User: A tryptophan stands out in this binding site on NusB, a bacterial transcription antitermination protein. How does the starting minibinder sit around it?

Target: MTSKKVHGRHGSRWLALQGLYAWVLTNNSIPSIEQDLVASDFQFNPQTVDIMPKISFDAPYVHELIHGIAARKSTLDDLMRPHLDRPLEDLNPVEYAVLLIAIYELSERPEIPYKVVINEAILLAKQFGAQDSHKFVNGVLDKTAKALRRRELASA

Starting binder: MEEEIKKLEEIAEKLPEALERLAEATDKEEYEKTKKEVKELGRQFVEQIEKIKDSISEDEAEEYYQKAYVYSRLLKAPEEAFAEKMAEQ

In silico complex, binder last:
């Protein structure tokens, strides 16, 4: 459970977040965004590129997340919309990208326990969102999981 | 919590807000000012990690470096979005 693949899945979600953030903000195609994810410049410290931290990720999973979410954007938006306290269009792009990843996993990856999906989303929101982003994300996902994972919640 | 970790977390709280302002910028002066702010916050974040890395576990240091790496990558999309806005004017 604490293997390299577990860290690779977390890193995959981190990269998918970057790709979806770019997709929401730009007119770039999904193939272009995915290609740019593996080519990177470290802009905060350009003189010390060779000390960039390792990011453990699973390339097939990054691909699945980005393409799967883009293909299902309308459906994923509809799944989260009843549980939002504001229009979807007003969401912080980081929060929106985190929600897209989590709701995709809740709906399309039933083998991933809902608690794992929600915990990973909270970690992403804490790492990259504003101070209260994780609370917002948690509230939306608690409600969404109740709708999407009824059998799993009943057996818990 | 150590005071040095608190400084690191304060920088990390400012980064997403600055990135959002950068993504929403519609004029060049605002864009350039905010871009400088994002880059300075990022530089400070990396410097703070370097300052404390020997006082924390390797796993904690790696998490902080991964965060810095993702934020540096998130900067690219607002730059592209601004270029698109200027082309539409």
């Amino acid at each position: 459970m604490t293997s390299k693949k577990v860290h690779g899945r977390h890193g995959s979600r981190w990269l998918a977040l970057q790709g979806l953030y770019a997709w929401v903000l730009t007119n770039n195609s999904i193939p272009s965004i995915e290609q740019d994810l593996v080519a990177s410049d470290f802009q905060f410290n350009p003189q010390t590129v060779d000390i960039m931290p390792k990011i453990s990720f699973d390339a097939p999973y990054v691909h699945e997340l980005i393409h799967g979410i883009a293909a299902r954007k309308s459906t994923l938006d509809d799944l989260m919309r009843p549980h939002l306290d504001r229009p979807l269009e007003d969401l912080n792009p980081v929060e929106y990208a985190v929600l897209l990843i989590a709701i995709y996993e809740l709906s399309e990856r039933p083998e991933i326990p809902y608690k794992v999906v929600i915990n990973e989303a909270i970690l992403l929101a804490k790492q990259f969102g504003a101070q209260d982003s994780h609370k917002f994300v948690n509230g939306v996902l608690d409600k969404t999981a109740k709708a999407l994972r009824r059998r799993e919640l009943a057996s818990a | 919590m150590e005071e040095e970790i608190k400084k690191l977390e304060e920088i990390a709280e400012k980064l997403p807000e600055a990135l959002e302002r950068l993504a929403e910028a519609t004029d060049k002066e605002e864009y350039e000012k905010t871009k400088k702010e994002v880059k300075e916050l990022g530089r400070q974040f990396v410097e703070q990690i370097e300052k404390i890395k020997d006082s924390i576990s390797e796993d904690e240091a790696e998490e902080y470096y991964q965060k810095a790496y993702v934020y540096s990558r998130l900067l690219k999309a607002p730059e592209e979005a601004f270029a698109e806005k200027m082309a539409e004017q």

Reply: The binder lays its third helix across that residue, Trp14, and the target's Tyr21, Phe42, Phe44 and Phe128, with further contacts from its first two helices. Every structure and outcome here is a computed prediction, untested by experiment. Each step mutates the best binder so far, called the parent.

User: What happens with Ala68 to Val and Arg73 to His, both in the third helix?

Reply: Ala68 grazes target Phe42 and Phe44, while Arg73 hydrogen bonds to target Gln18 and the backbone of Asp36, Leu37 and Ala39. Predicted affinity decreases, and no reliable pose emerges. Histidine may be too short for arginine's bonds, though valine could also contribute.

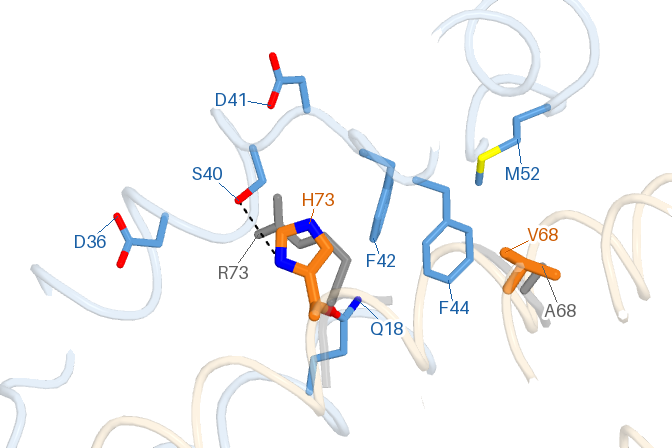
Arg73 to His and Ala68 to Val, with old side chains gray, new ones orange, and target residues including Gln18, Asp36 and Phe42 blue. Each close-up shows one of several predicted models, with close polar atoms joined by dashes; the text counts only contacts that most of the models share.

User: And Tyr71 to Leu with Arg73 to Met?

Reply: Tyr71 lies against target Phe44 and Phe128 and hydrogen bonds to the Gln127 backbone, while Arg73 holds its polar network. This variant is a poorer predicted binder, with an uncertain placement. Neither replacement can reproduce those hydrogen bonds, a plausible cause.

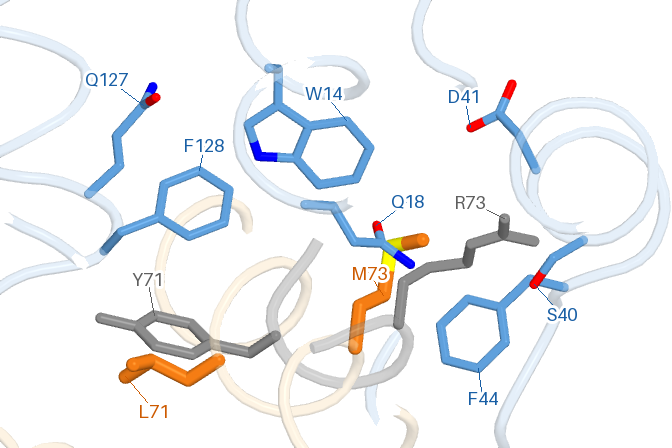
Tyr71 to Leu and Arg73 to Met beside target Trp14, Gln18, Phe44 and Phe128.

User: What about Leu75 to Asp alone?

Reply: Leu75, in the third helix, rests on target Gln43. The mutation is predicted to be damaging and leaves the pose unresolved. A carboxylate probably fits poorly so near the ring of target Phe44.

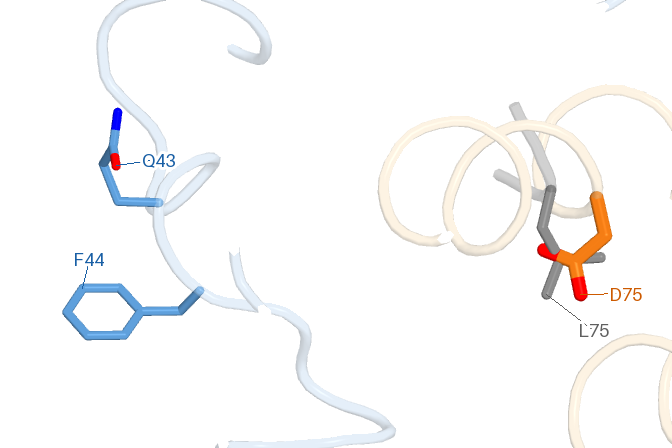
Leu75 to Asp beside target Gln43 and Phe44.

User: How do Pro16 to Trp and Glu79 to Asp fare?

Reply: Pro16, in the first helix, meets target Phe128 and Gly129, and Glu79, in the third, skims target Gln43. The pair is predicted to weaken binding, with no dependable pose. Tryptophan may crowd the target loop, but its effect is not isolated.

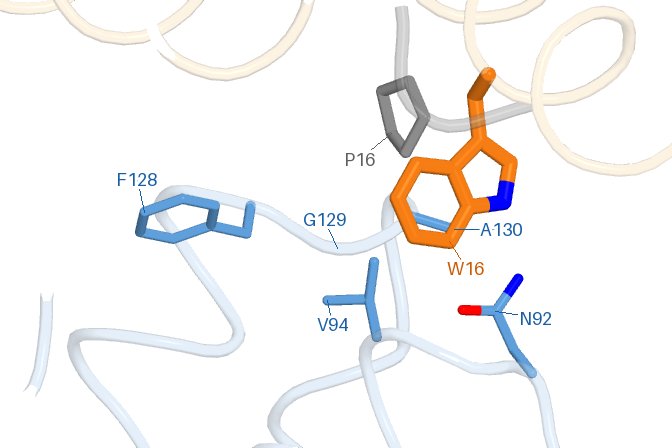
Pro16 to Trp near target Asn92, Phe128 and Gly129.

User: What does Glu84 to Lys do?

Reply: Glu84, late in the third helix, touches target Thr26 and hydrogen bonds to Asn27. Predicted affinity increases, making this the parent. Lysine bonds to the target's Thr26 backbone and Asn28. Its amine can donate to carbonyl oxygens, which may suit this helix end better than a carboxylate does.

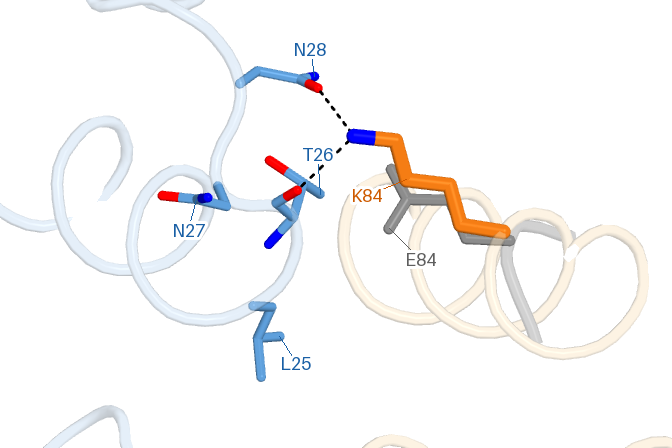
Glu84 to Lys beside target Thr26, Asn27 and Asn28.

User: And Glu13 to Gln with Lys76 to Arg?

Reply: Glu13, in the first helix, leans on target Gln131, and Lys76, in the third, forms a salt bridge with target Asp36. The pair is predicted to be tolerated, without gain, so the parent stays. The glutamine has no steady partner and the arginine only brushes Asp36, suggesting that neither original contact is decisive.

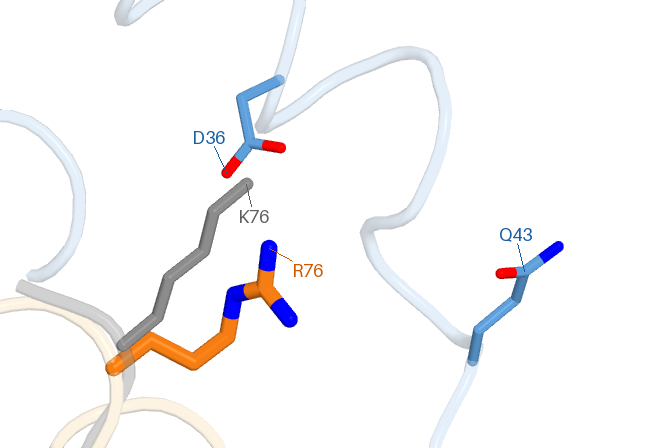
Lys76 to Arg near target Asp36 and Gln43.

User: What comes of Leu19 to Tyr and Gln66 to Lys?

Reply: Leu19, in the first helix, just reaches target Tyr21, and Gln66, in the third, sits on target Pro53. The variant is inferior by the score. The tyrosine grazes target Tyr21 and Phe44, while the lysine lies against Trp14 and Ile55. These contacts do not explain the decline.

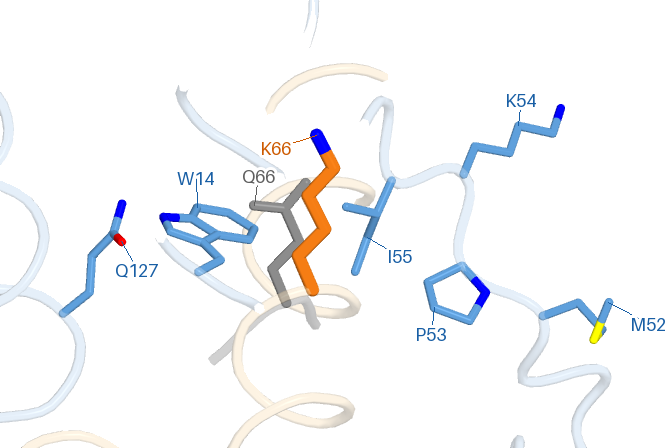
Gln66 to Lys among target Trp14, Pro53 and Ile55.

User: What about Val70 to Gly?

Reply: Val70, midway along the third helix, presses against target Trp14 and Phe128. Predicted affinity increases greatly, and the mutation is carried forward. Glycine hardly touches either ring, but binder Arg73 now settles against Trp14, while binder Lys67 and Tyr71 lose their bonds to the target's Gln127 backbone. Glycine usually destabilizes helices, so the room it frees around the tryptophan may outweigh that cost.

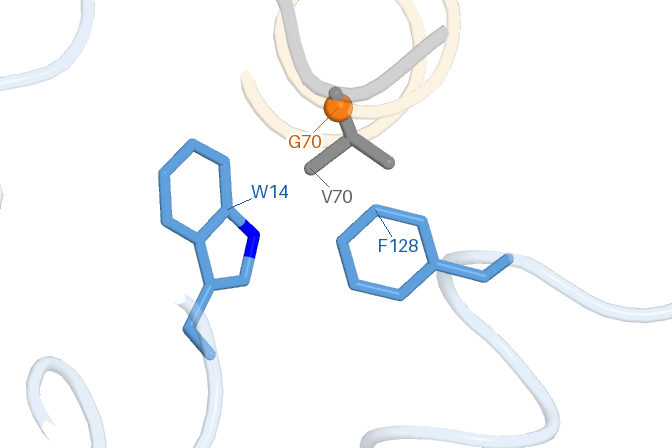
Val70 to Gly beside target Trp14 and Phe128.

User: And Leu74 to Thr, one turn along?

Reply: Leu74 nestles among target Gln18, Tyr21 and Phe128. The mutation is predicted to be very damaging. Threonine keeps both rings but misses Gln18, and binder Pro78 loses target Tyr21. A short, polar side chain probably underfills this largely hydrophobic patch.

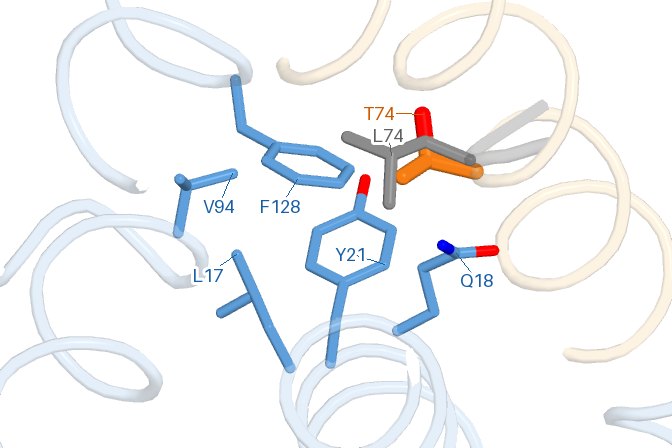
Leu74 to Thr among target Leu17, Gln18, Tyr21 and Phe128.

User: How about Val38 to Ala with Leu75 to Pro?

Reply: In this parent, Val38 of the second helix and Leu75 both lightly touch target Phe44. Predicted affinity decreases sharply, and the binder cannot be placed reliably. Proline may distort the third helix, although the alanine's share is unknown.

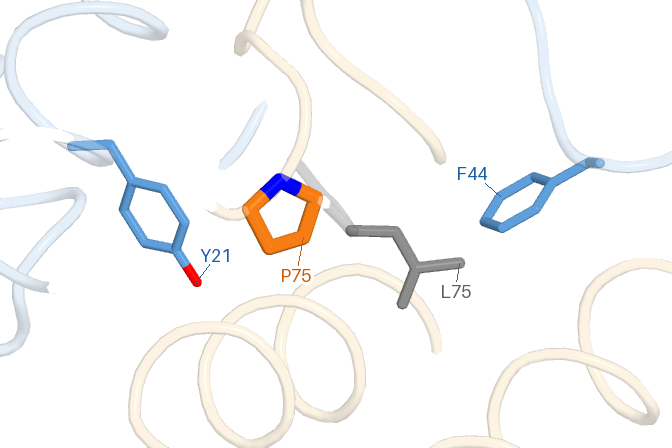
Leu75 to Pro, overlaid on the parent's pose, near target Tyr21 and Phe44.

User: What does Gly42 to Pro do?

Reply: Gly42, in the second helix, skims target Phe44. The result is a poorer predicted binder. Proline makes no lasting contact. Binder Tyr71 loses target Phe44 and binder Ser72 loses target Phe42 and Gln43, though binder Tyr69 and Arg73 pick up those rings. A disturbed second helix may be shifting the third.

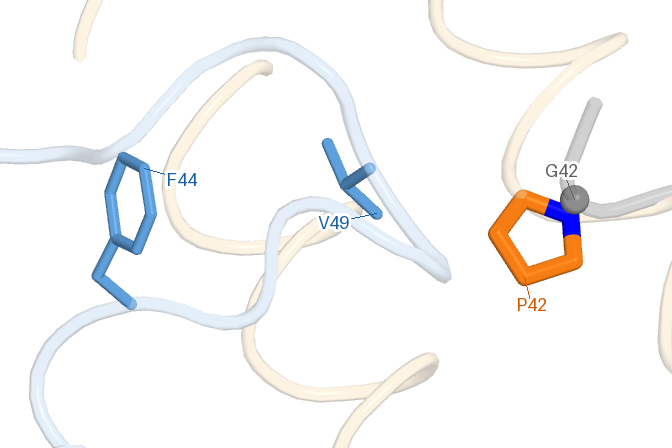
Gly42 to Pro near target Phe44 and Val49.

User: And Glu13 to Leu?

Reply: Glu13 still rests on target Gln131. Predicted affinity is about unchanged, and the parent stays. Leucine makes the same contact, so charge seems unimportant here.

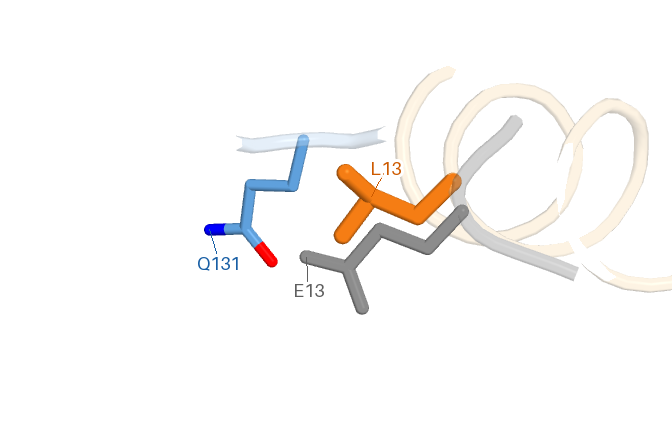
Glu13 to Leu beside target Gln131.

User: What about Lys76 to Tyr?

Reply: Lys76 now only brushes target Asp36. This step is predicted to weaken binding. Tyrosine touches Asp36 just as faintly, while binder Pro16 loses target Gly129 and binder Ser72 loses target Phe42 and Gln43. Since arginine is tolerated, a flexible, positive side chain may fit better than a ring.

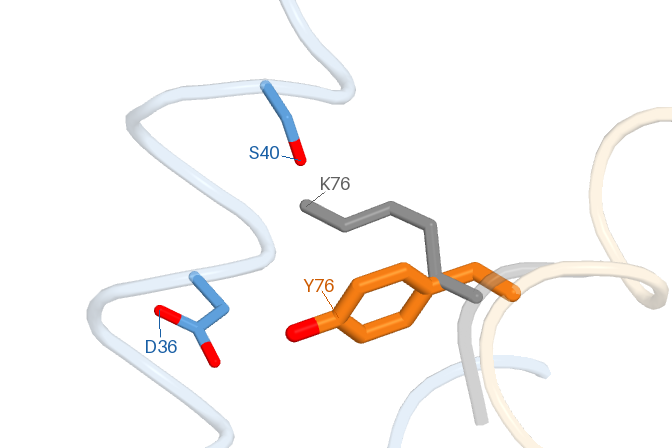
Lys76 to Tyr near target Asp36 and Ser40.

User: How do Lys67 to Leu and Glu80 to Tyr fare?

Reply: Both lie in the third helix. Lys67 hydrogen bonds to the target's Lys126 backbone, and Glu80 touches target Thr26 and bonds to Asn28, close to the similarly charged Asp36. The variant is far inferior by the score. Leucine meets target Gln127 and Phe128, and tyrosine meets Thr26 and Asn28, but neither keeps its predecessor's hydrogen bond. Binder Arg73 also loses its bond to target Gln18. These losses may outweigh new bonds elsewhere.

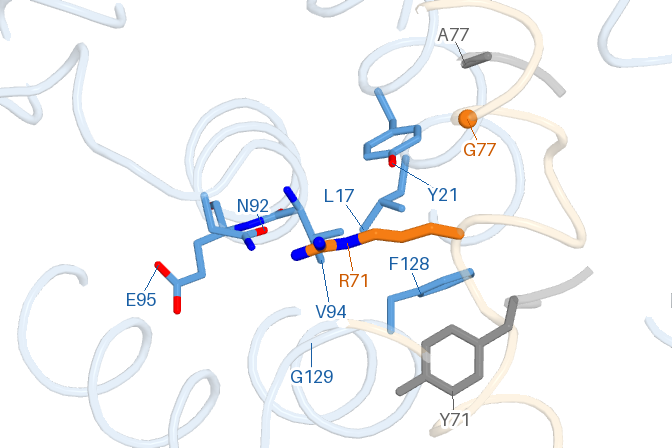
Tyr71 to Arg and Ala77 to Gly, overlaid on the parent's pose, near target Tyr21, Val94 and Phe128.

User: What happens with Tyr71 to Arg and Ala77 to Gly, the step that comes just before that pair, on the same parent?

Reply: Tyr71 contacts target Phe44 and Phe128, and Ala77 tucks against target Tyr21, Ala22 and Leu25. Together the mutations are predicted to weaken binding severely, leaving no trustworthy pose. Both give up hydrophobic surface, and either could be responsible.

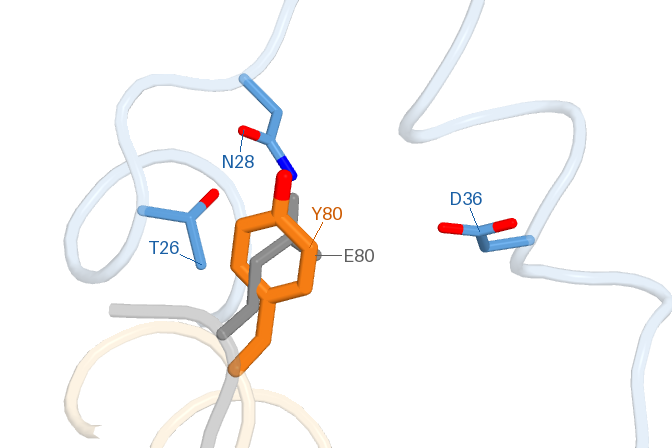
Glu80 to Tyr beside target Thr26, Asn28 and Asp36.

User: And Tyr65 to Phe with Gln66 to Val?

Reply: Early in the third helix, Tyr65 touches target Ile51, and Gln66 touches target Pro53 and Ile55. The pair is predicted to be advantageous and becomes the parent. Phenylalanine lies against target Ile51 and Met52, and valine against Lys5, Val6 and Gln127. Binder Glu50 gains target Ile51, binder Asp59 forms a salt bridge with target Lys5, and binder Glu62 bonds to target Ser3. The less polar pair may help recruit the target's N-terminal tail, though neither mutation can be credited alone.

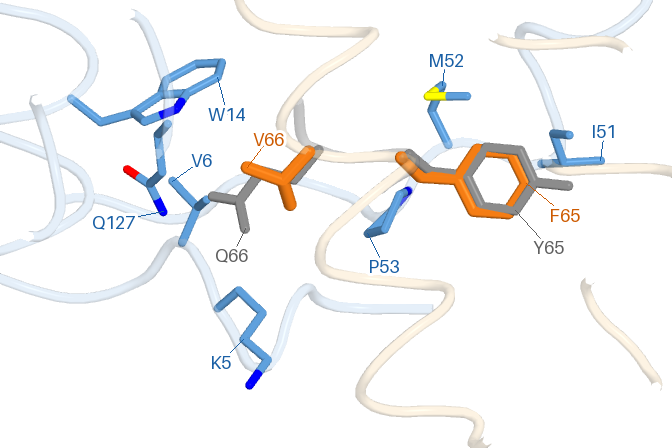
Tyr65 to Phe and Gln66 to Val among target Lys5, Val6, Ile51 and Met52.

User: What about Glu50 to Asn with Tyr71 to Asn?

Reply: Glu50, in the second helix, rests on target Ile51. Tyr71 spans target Phe44 and Phe128 and bonds to the Gly129 backbone. This is a much poorer predicted binder, with no settled pose. Asparagine probably cannot span those rings, though the change at position 50 may also matter.

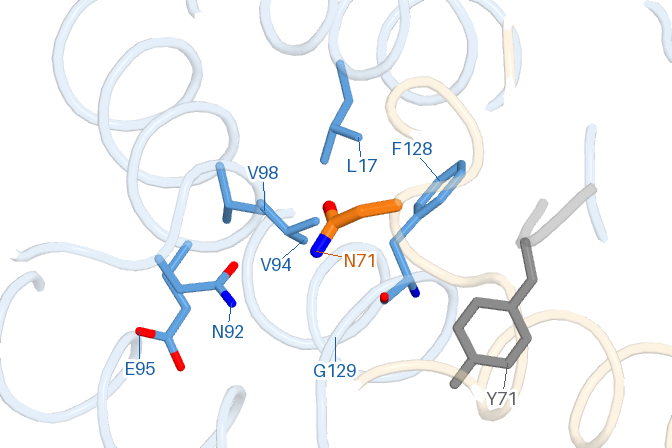
Tyr71 to Asn, overlaid on the parent's pose, near target Val94, Phe128 and Gly129.

User: Which design is best overall?

Reply: The one carrying Glu84 to Lys, Val70 to Gly, Tyr65 to Phe and Gln66 to Val. It is a far better predicted binder than the start, with a confidently modelled interface.

Final binder: MEEEIKKLEEIAEKLPEALERLAEATDKEEYEKTKKEVKELGRQFVEQIEKIKDSISEDEAEEYFVKAYGYSRLLKAPEEAFAKKMAEQ

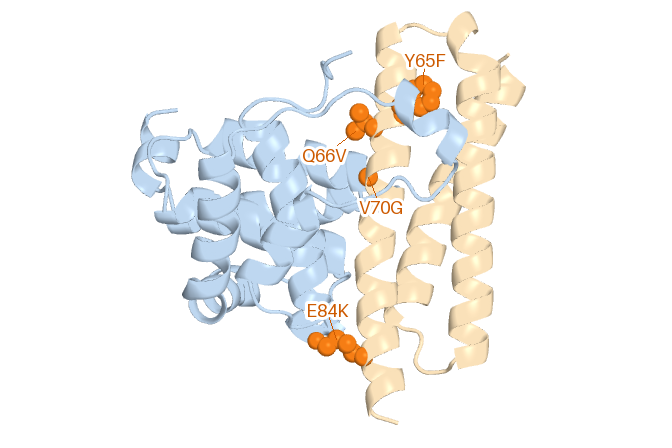
The final complex, with the target pale blue, the binder pale orange and side chains that differ from the start as orange spheres.

User: What does this target want from a binder?

Reply: The predictions favor a helix that covers the target's aromatic patch while leaving room at Trp14, with glycine at binder position 70 and leucine at 74. They also appear to favor binder Tyr71 against the phenylalanines, Arg73 reaching target Trp14 and Gln18, and Ala77 against target Tyr21, though those positions change only in pairs. Toward the ends, they favor hydrophobic residues at 65 and 66, acidic neighbors facing target Lys5, and lysine at 84.

Binder position 13 looks permissive. The predictions argue against proline at 42, threonine at 74, aspartate at 75 and tyrosine at 76, and, less certainly, against bulk at 16, proline at 75 or giving up the hydrogen bonds of binder Lys67 and Glu80.